Substitutions in a minibinder against an NTF2-related export protein

Target, the NTF2-related export protein from Flustrina: MTALLLSEKENFKFSEASEAATQFSKIFYERYDGRRQDLEKLYMLDATLIWNGNSVSGAANICKYLAELPPSGNTKVECIDCQPLPDDLTEGRTSMVVNVMGVIRYATRKPQSVPFTETFIMTTQSSNAGSIVWKIAKDCFRLIE

Starting binder, 63 residues: RYRFLDRSDPRYRRLMRAFLDNLRALFADESYESAGGFSPAERSILIYLLRNPERFRFIRISR

Folding the sequences together gives this model.
Amino acid sequence: MTALLLSEKENFKFSEASEAATQFSKIFYERYDGRRQDLEKLYMLDATLIWNGNSVSGAANICKYLAELPPSGNTKVECIDCQPLPDDLTEGRTSMVVNVMGVIRYATRKPQSVPFTETFIMTTQSSNAGSIVWKIAKDCFRLIE
Amino acid sequence: RYRFLDRSDPRYRRLMRAFLDNLRALFADESYESAGGFSPAERSILIYLLRNPERFRFIRISR
Repeated sequence: MTALLLSEKENFKFSEASEAATQFSKIFYERYDGRRQDLEKLYMLDATLIWNGNSVSGAANICKYLAELPPSGNTKVECIDCQPLPDDLTEGRTSMVVNVMGVIRYATRKPQSVPFTETFIMTTQSSNAGSIVWKIAKDCFRLIE
Repeated sequence: RYRFLDRSDPRYRRLMRAFLDNLRALFADESYESAGGFSPAERSILIYLLRNPERFRFIRISR
């Protein structure tokens, strides 16, 4: 019984998180495919990335690392999942985990289309204008054979 | 409108395995631990995620 009552509240919170995660993913991969220099603002200053086993720390370093990877295009998100995290686990910060599966294309690779997964741990920041901005705290990307 | 991926779908199992591998990589990185380590909140997040994998429901975006 308690799970059913929490399920209704979870469904509302899940819907808000799902919308945020979907919109964020659209922005992220659009920039990754065509504007990698614009990715830095999506990361927390002290964010970490593990890209296909390679660890990178710091938003500036992450953006530089991603910009040096082969050009990509036409990234297609096939599945996304998100889970909002309880506020008491994150010391009051609004946070979520986002899981993505999709296909990314690299012109210099054979095969050009490669399945991938990516996990973001994300948190919010308040802007000076009072709006809420989602940023990546931790990022793990994997190409799948 | 969102459609959830069926948990019996072979893609669901693949996604869950990849997700758990990604979490282990993110929280097992010793260079991250040396550069400040995991905060209590970060460790609590890991524990929460590892204990509650059934809460993840994948939304199918494309056909």

The site lay mainly across the target's strands. The binder's first helix covered target Thr117, Thr119 and Cys140, its second helix met target Leu85, Pro86 and Leu89, and both ends of its chain approached target Phe14. All structures and binding changes were computed predictions, not laboratory measurements.

1. Binder phenylalanine 19 went to leucine and glutamate 42 to aspartate. Phe19 had rested on target Val97, Asn99 and Thr119, and Glu42 had formed a salt bridge with target Lys138. The predicted effect on binding was favorable, and this became the working design. Leu19 touched only target Asn99, Asp42 kept the bridge, and binder Asn22 gained a hydrogen bond to target Thr117. A smaller residue 19 may have let the helix settle, although neither substitution was tested alone.

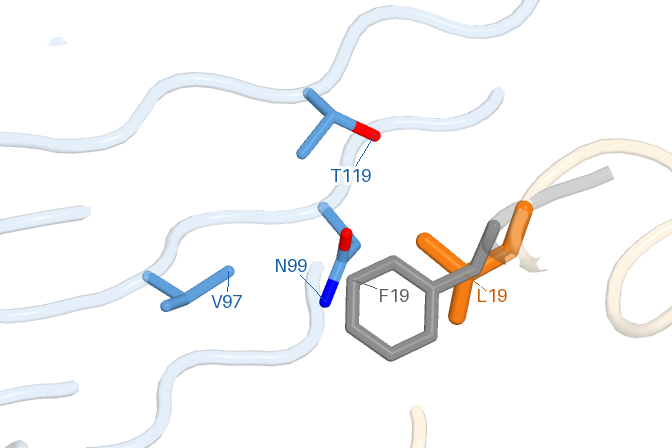
Phenylalanine 19 to leucine, with the old side chain gray, the new one orange, and target Val97, Asn99 and Thr119 blue. The close-ups each come from a single predicted structure, whose polar contacts are dashed; only those that persist from model to model count as bonds in the text.

2. Binder serine 44 went to isoleucine and tyrosine 48 to lysine. Ser44 had grazed target Leu89, while Tyr48 had covered target Leu85, Pro86 and Leu89. The modelled hold on the target was looser, and both were discarded. Neither new residue made steady contact, and the binder shifted. Lysine probably suited this nonpolar patch poorly, though Ile44 may have contributed.

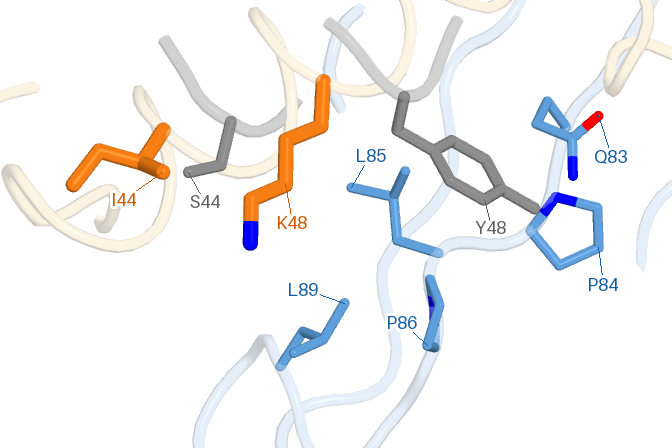
Tyrosine 48 to lysine and serine 44 to isoleucine, with target Leu85, Pro86 and Leu89.

3. Binder tyrosine 2, which lay against target Phe14 and Ser15, went to arginine. The variant was predicted to bind less tightly than the working design and was dropped. Arg2 only brushed that target helix, and binder Ile59 also lost target Phe14. An aromatic ring seemed a better partner for Phe14 than a flexible, charged chain.

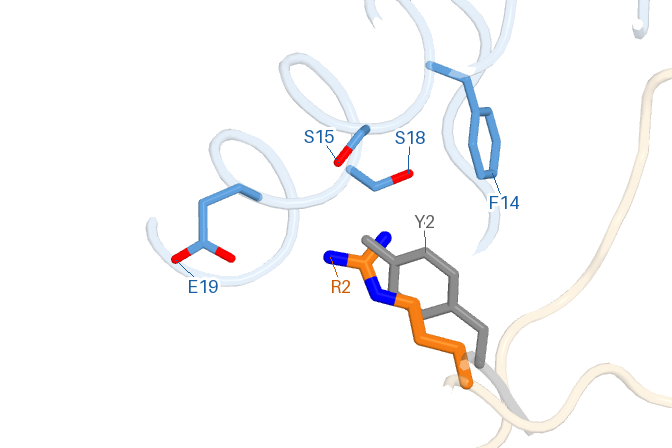
Tyrosine 2 to arginine, with target Phe14, Ser15, Ser18 and Glu19.

4. Binder phenylalanine 4 went to glutamate and alanine 18 to glutamine. They had touched target Phe14 and Thr117, respectively. Affinity was expected to decrease, so the working design stood. Gln18 still reached target Thr117, but Glu4 made no steady contact, and binder Tyr2 left target Phe14 and Ser15. Disruption of the aromatic cluster was a plausible cause, though the extra bulk at position 18 could not be excluded.

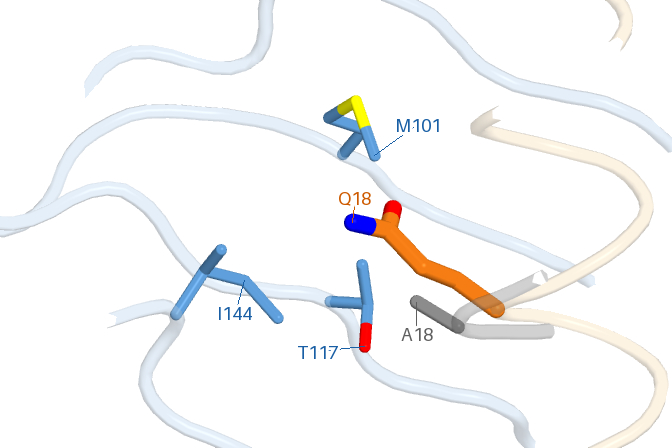
Alanine 18 to glutamine, with target Met101, Thr117 and Ile144.

5. Binder phenylalanine 4 went to leucine and glycine 36 to proline. Phe4 had sat against target Phe14, and Gly36 had skimmed target Asp46. The computed effect on binding was detrimental, and neither was kept. Both positions lost their contacts. Leucine may have lacked the ring's reach, or proline may have forbidden a loop shape open to glycine.

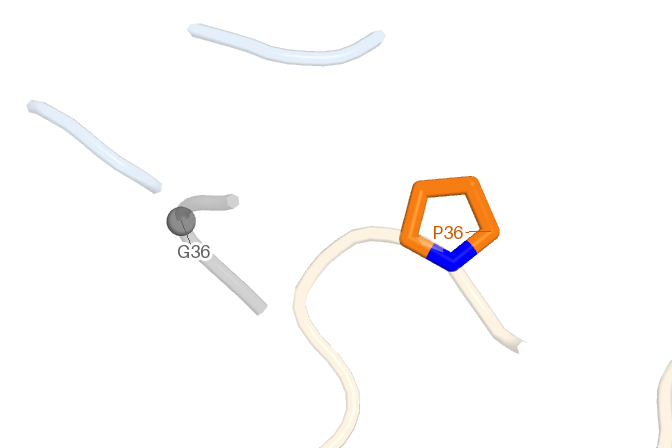
Glycine 36 to proline, with the old binder laid onto the new pose and no target residue near enough to draw.

6. Binder tyrosine 48, on target Leu85, Pro86 and Leu89, went to valine. The predicted hold was looser, and tyrosine stayed. Val48 had no steady partner, although binder Ile45 picked up target Leu89. Being nonpolar was apparently insufficient without the size to span the patch.

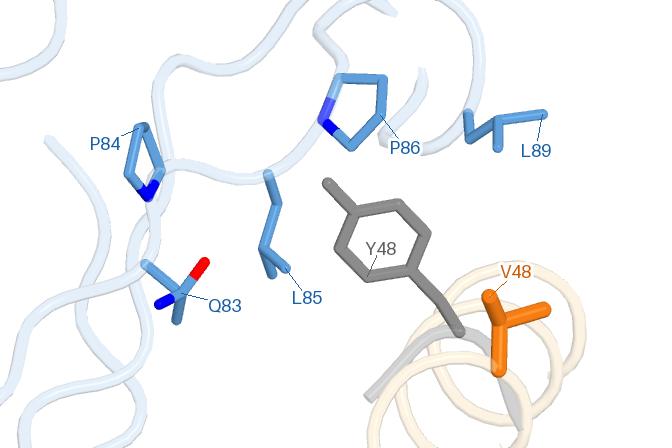
Tyrosine 48 to valine, with target Leu85, Pro86 and Leu89.

7. Binder serine 39, a loop residue without steady target contact, went to proline. The variant was modelled as binding more tightly than the working design and replaced it. Pro39 packed against target Ile121 and Lys138, while binder Phe38 gained target Arg93 and binder Pro40 gained target Thr90. Proline probably added nonpolar surface and stiffened the loop in a useful shape, outweighing the loss of binder Asp42's salt bridge.

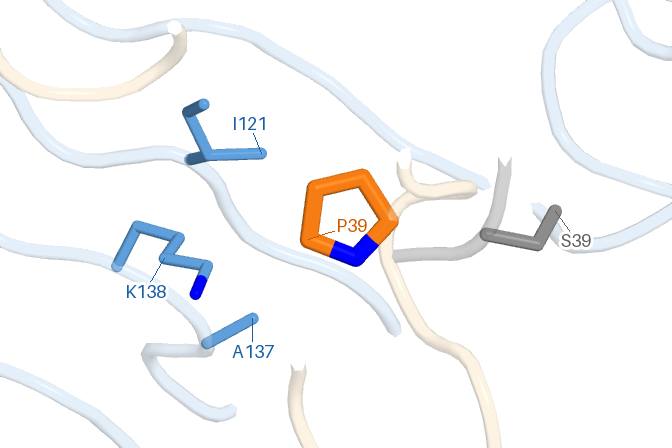
Serine 39 to proline, with the old binder laid onto the new pose beside target Ile121, Ala137 and Lys138.

8. Binder leucine 19 went to valine and isoleucine 59 to glutamine. Leu19 had touched target Asn99; Ile59 had touched target Phe14 and made a backbone hydrogen bond with target Ile80. Affinity was expected to increase, and both were carried forward. Val19 kept its contact, while Gln59 kept the backbone bond and traded Phe14 for a hydrogen bond to target Ser18. Binder Leu23 and Leu26 gained target Thr119 and Ile50, respectively. The new polar bond, a reseated helix, or both could have been responsible.

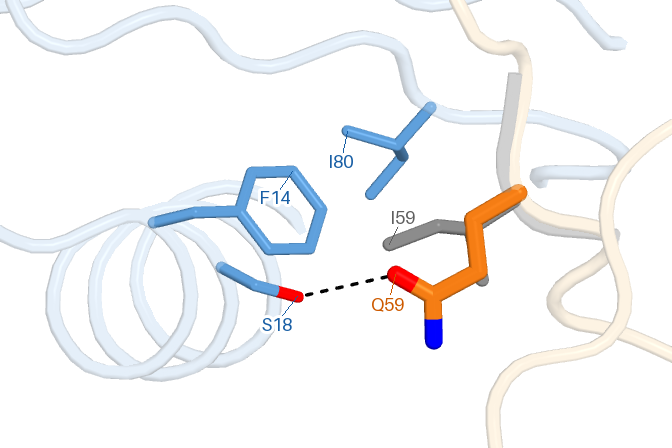
Isoleucine 59 to glutamine, with target Phe14, Ser18 and Ile80.

9. Binder tyrosine 48, still covering target Leu85, Pro86 and Leu89, went to arginine. The predicted effect on binding was strongly detrimental, and the substitution was rejected. Arg48 merely grazed target Pro86, and binder Tyr2 and Phe4 both lost target Phe14. A long, charged chain apparently could not replace the ring's flat face.

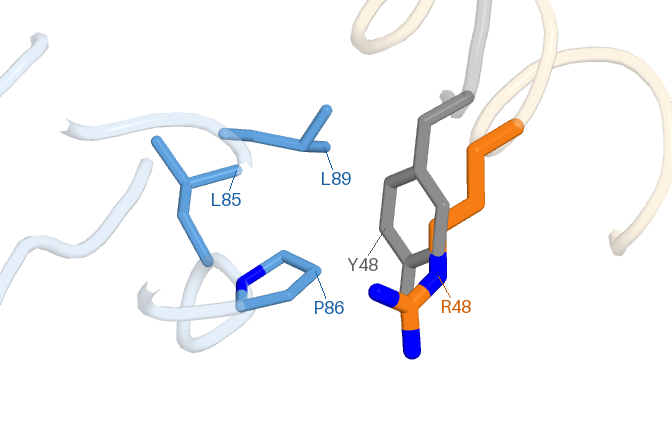
Tyrosine 48 to arginine, with target Leu85, Pro86 and Leu89.

10. Binder serine 8, in a loop with no steady target contact, went to aspartate. The modelled hold was neither appreciably tighter nor looser, and serine was retained. Asp8 also found no partner, which probably explained why its charge mattered little.

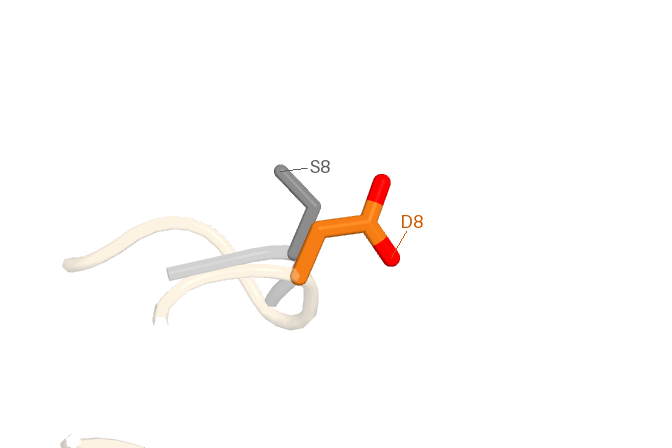
Serine 8 to aspartate, with no target residue near enough to draw.

11. Binder alanine 25, in the first helix and lightly touching target Ile50, went to glutamate. The variant was predicted to bind less tightly than the working design and was set aside. Glu25 packed against target Ile50 and formed a salt bridge with target Arg142. However, binder Leu26 and Phe38 lost target Ile121, and Phe38 also lost target Ser95. The bridge seemingly did not repay the disturbed packing.

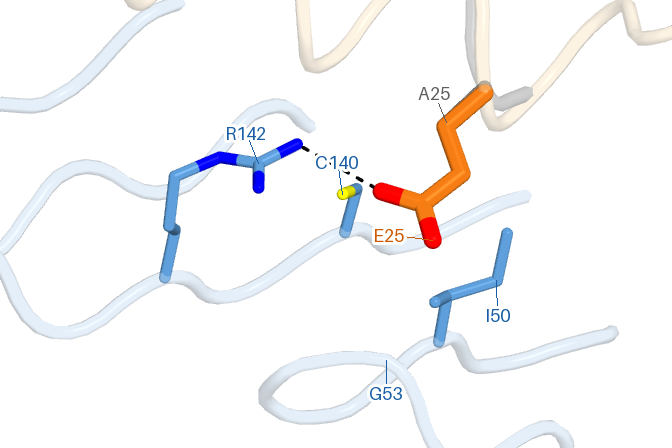
Alanine 25 to glutamate, with target Ile50, Gly53, Cys140 and Arg142.

12. Binder asparagine 22 went to arginine and arginine 63 to phenylalanine. Asn22 had hydrogen-bonded to target Thr117, Thr119 and Arg142, while Arg63 had sat near the like charge of target Lys76. Affinity was expected to fall sharply, and neither was adopted. Phe63 found target Thr22, Lys26 and Val77, but binder Arg22 lost the hydrogen bonds and brought positive charge beside target Arg142. That looked the likelier cause, although it was not isolated.

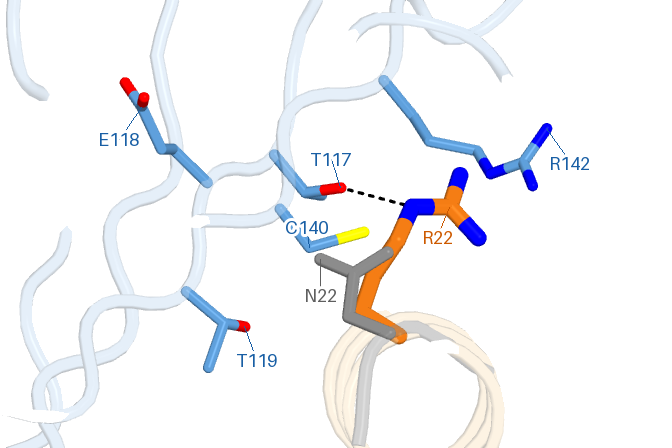
Asparagine 22 to arginine, with target Thr117, Thr119, Cys140 and Arg142.

13. Binder aspartate 29, a loop residue by then without steady target contact, went to alanine. The computed effect on binding was about neutral, and the working design was unchanged. Ala29 was equally unengaged, suggesting that the interface did not depend on this side chain.

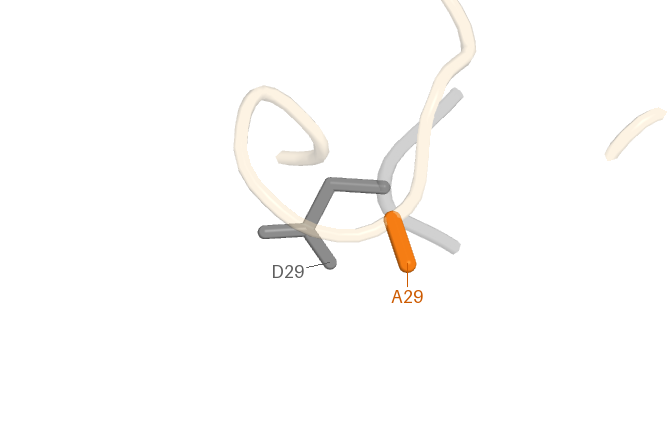
Aspartate 29 to alanine, with no target residue near enough to draw.

14. Binder tyrosine 2 and asparagine 22 both went to arginine. Tyr2 had leaned on target Phe14, and Asn22 had bonded to target Thr117, Thr119 and Arg142. The predicted hold was looser, and the pair was discarded. Arg2 made no steady contact, and Arg22 kept only the Thr117 hydrogen bond while crowding target Arg142. Since Arg2 alone had been unfavorable in trial 3, the share due to Arg22 was uncertain.

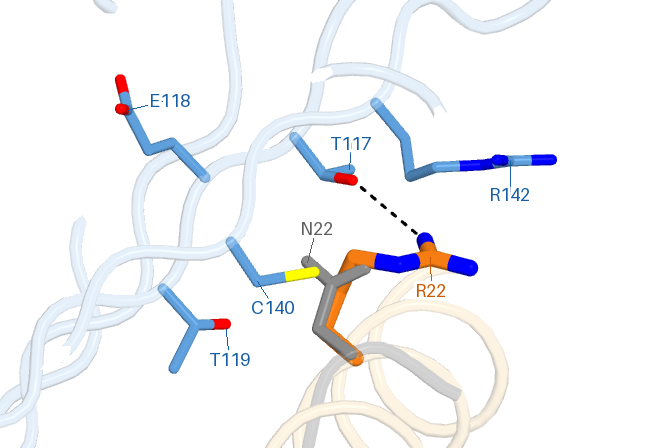
Asparagine 22 to arginine, beside target Thr117, Thr119, Cys140 and Arg142.

15. Binder tyrosine 32, in glancing contact with target Lys138, went to phenylalanine. The variant was modelled as binding about as tightly as the working design and was not kept. Phe32 settled against target Thr48 and Ser57. Neither the hydroxyl nor the new contacts appeared decisive.

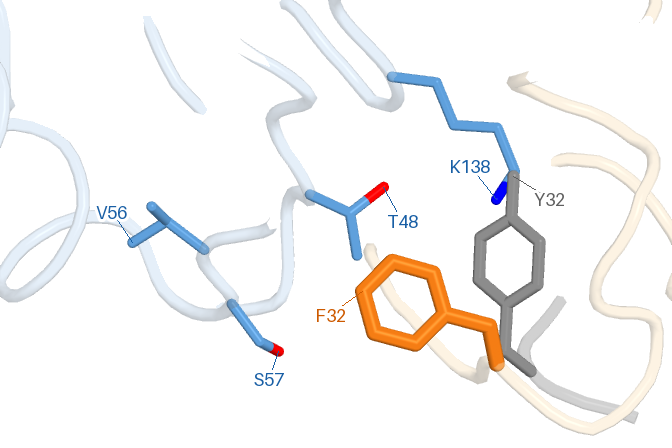
Tyrosine 32 to phenylalanine, with target Thr48, Val56, Ser57 and Lys138.

16. Binder asparagine 22 and tyrosine 48 both went to arginine. Asn22 had bonded to target Thr117, Thr119 and Arg142, and Tyr48 had covered target Leu85, Pro86 and Leu89. Affinity was expected to decrease greatly, so the working design stood. The binder shifted, Arg22 kept the Thr117 bond but again lay near target Arg142, and Arg48 only brushed target Leu89. Charge repulsion may have contributed, but Arg48 alone had already given a large predicted loss.

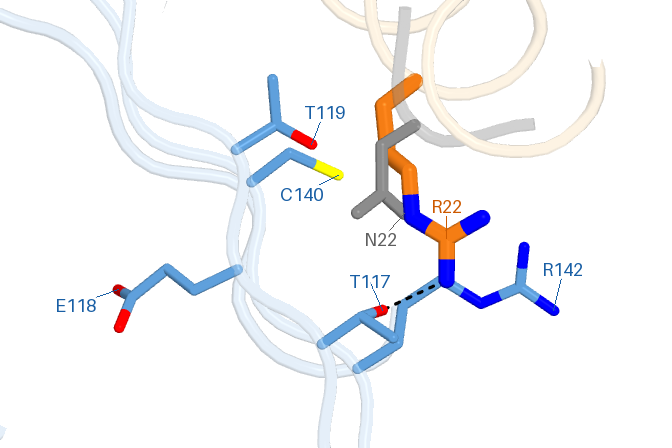
Asparagine 22 to arginine, shown with target Thr117, Thr119, Cys140 and Arg142.

17. Binder tyrosine 48, against target Leu85, Pro86 and Leu89, went to glycine. The predicted effect on binding was strongly detrimental, and tyrosine was kept. Gly48 made no steady contact, and binder Tyr2 and Phe4 lost target Phe14. Removing the ring probably left the patch uncovered, and glycine may also have weakened the helix.

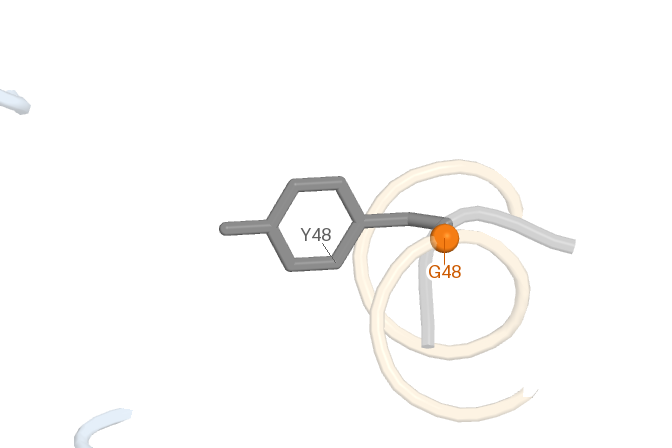
Tyrosine 48 to glycine, with the old binder laid onto the new pose and no target residue near enough to draw.

The best design came from trial 8 and differed from the start at binder Val19, Pro39, Asp42 and Gln59. It was predicted to bind far better than the starting binder, with a confidently modelled interface.

Final binder: RYRFLDRSDPRYRRLMRAVLDNLRALFADESYESAGGFPPADRSILIYLLRNPERFRFQRISR

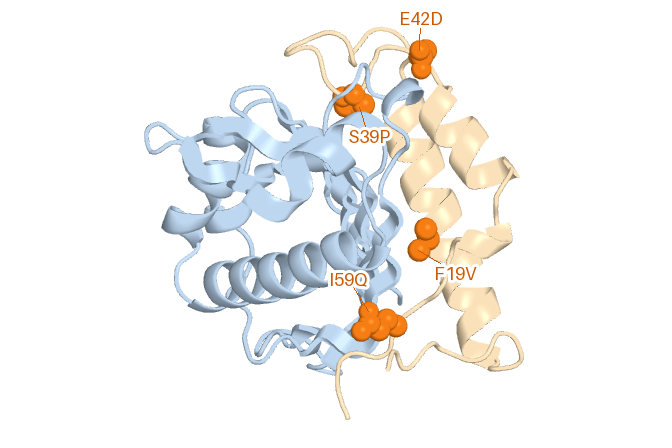
The whole final complex, with the target pale blue, the binder pale orange, and side chains that differ from the start as orange spheres.

The predictions most clearly favored a large aromatic side chain at binder position 48, over target Leu85, Pro86 and Leu89; valine, arginine and glycine each fared worse than tyrosine. They also favored rings beside target Phe14, at binder position 2 and, less certainly, position 4. On the target's strands, they favored a proline at binder position 39 and intact nonpolar packing by binder Leu26 and Phe38 around target Ile121. A compact, neutral hydrogen-bonding residue seemed to suit binder position 22, though asparagine was only ever replaced alongside another substitution.

A smaller nonpolar residue at binder position 19 and glutamine at 59 were favored only within paired substitutions, and binder residues 59 and 61 retained their backbone bonds to target Ile80 and Glu78. Binder positions 8, 29 and 32 tolerated the changes tried. The predictions argued against replacing the anchoring rings with small or charged side chains, placing positive charge beside target Arg142, or adding a salt bridge at the expense of existing packing.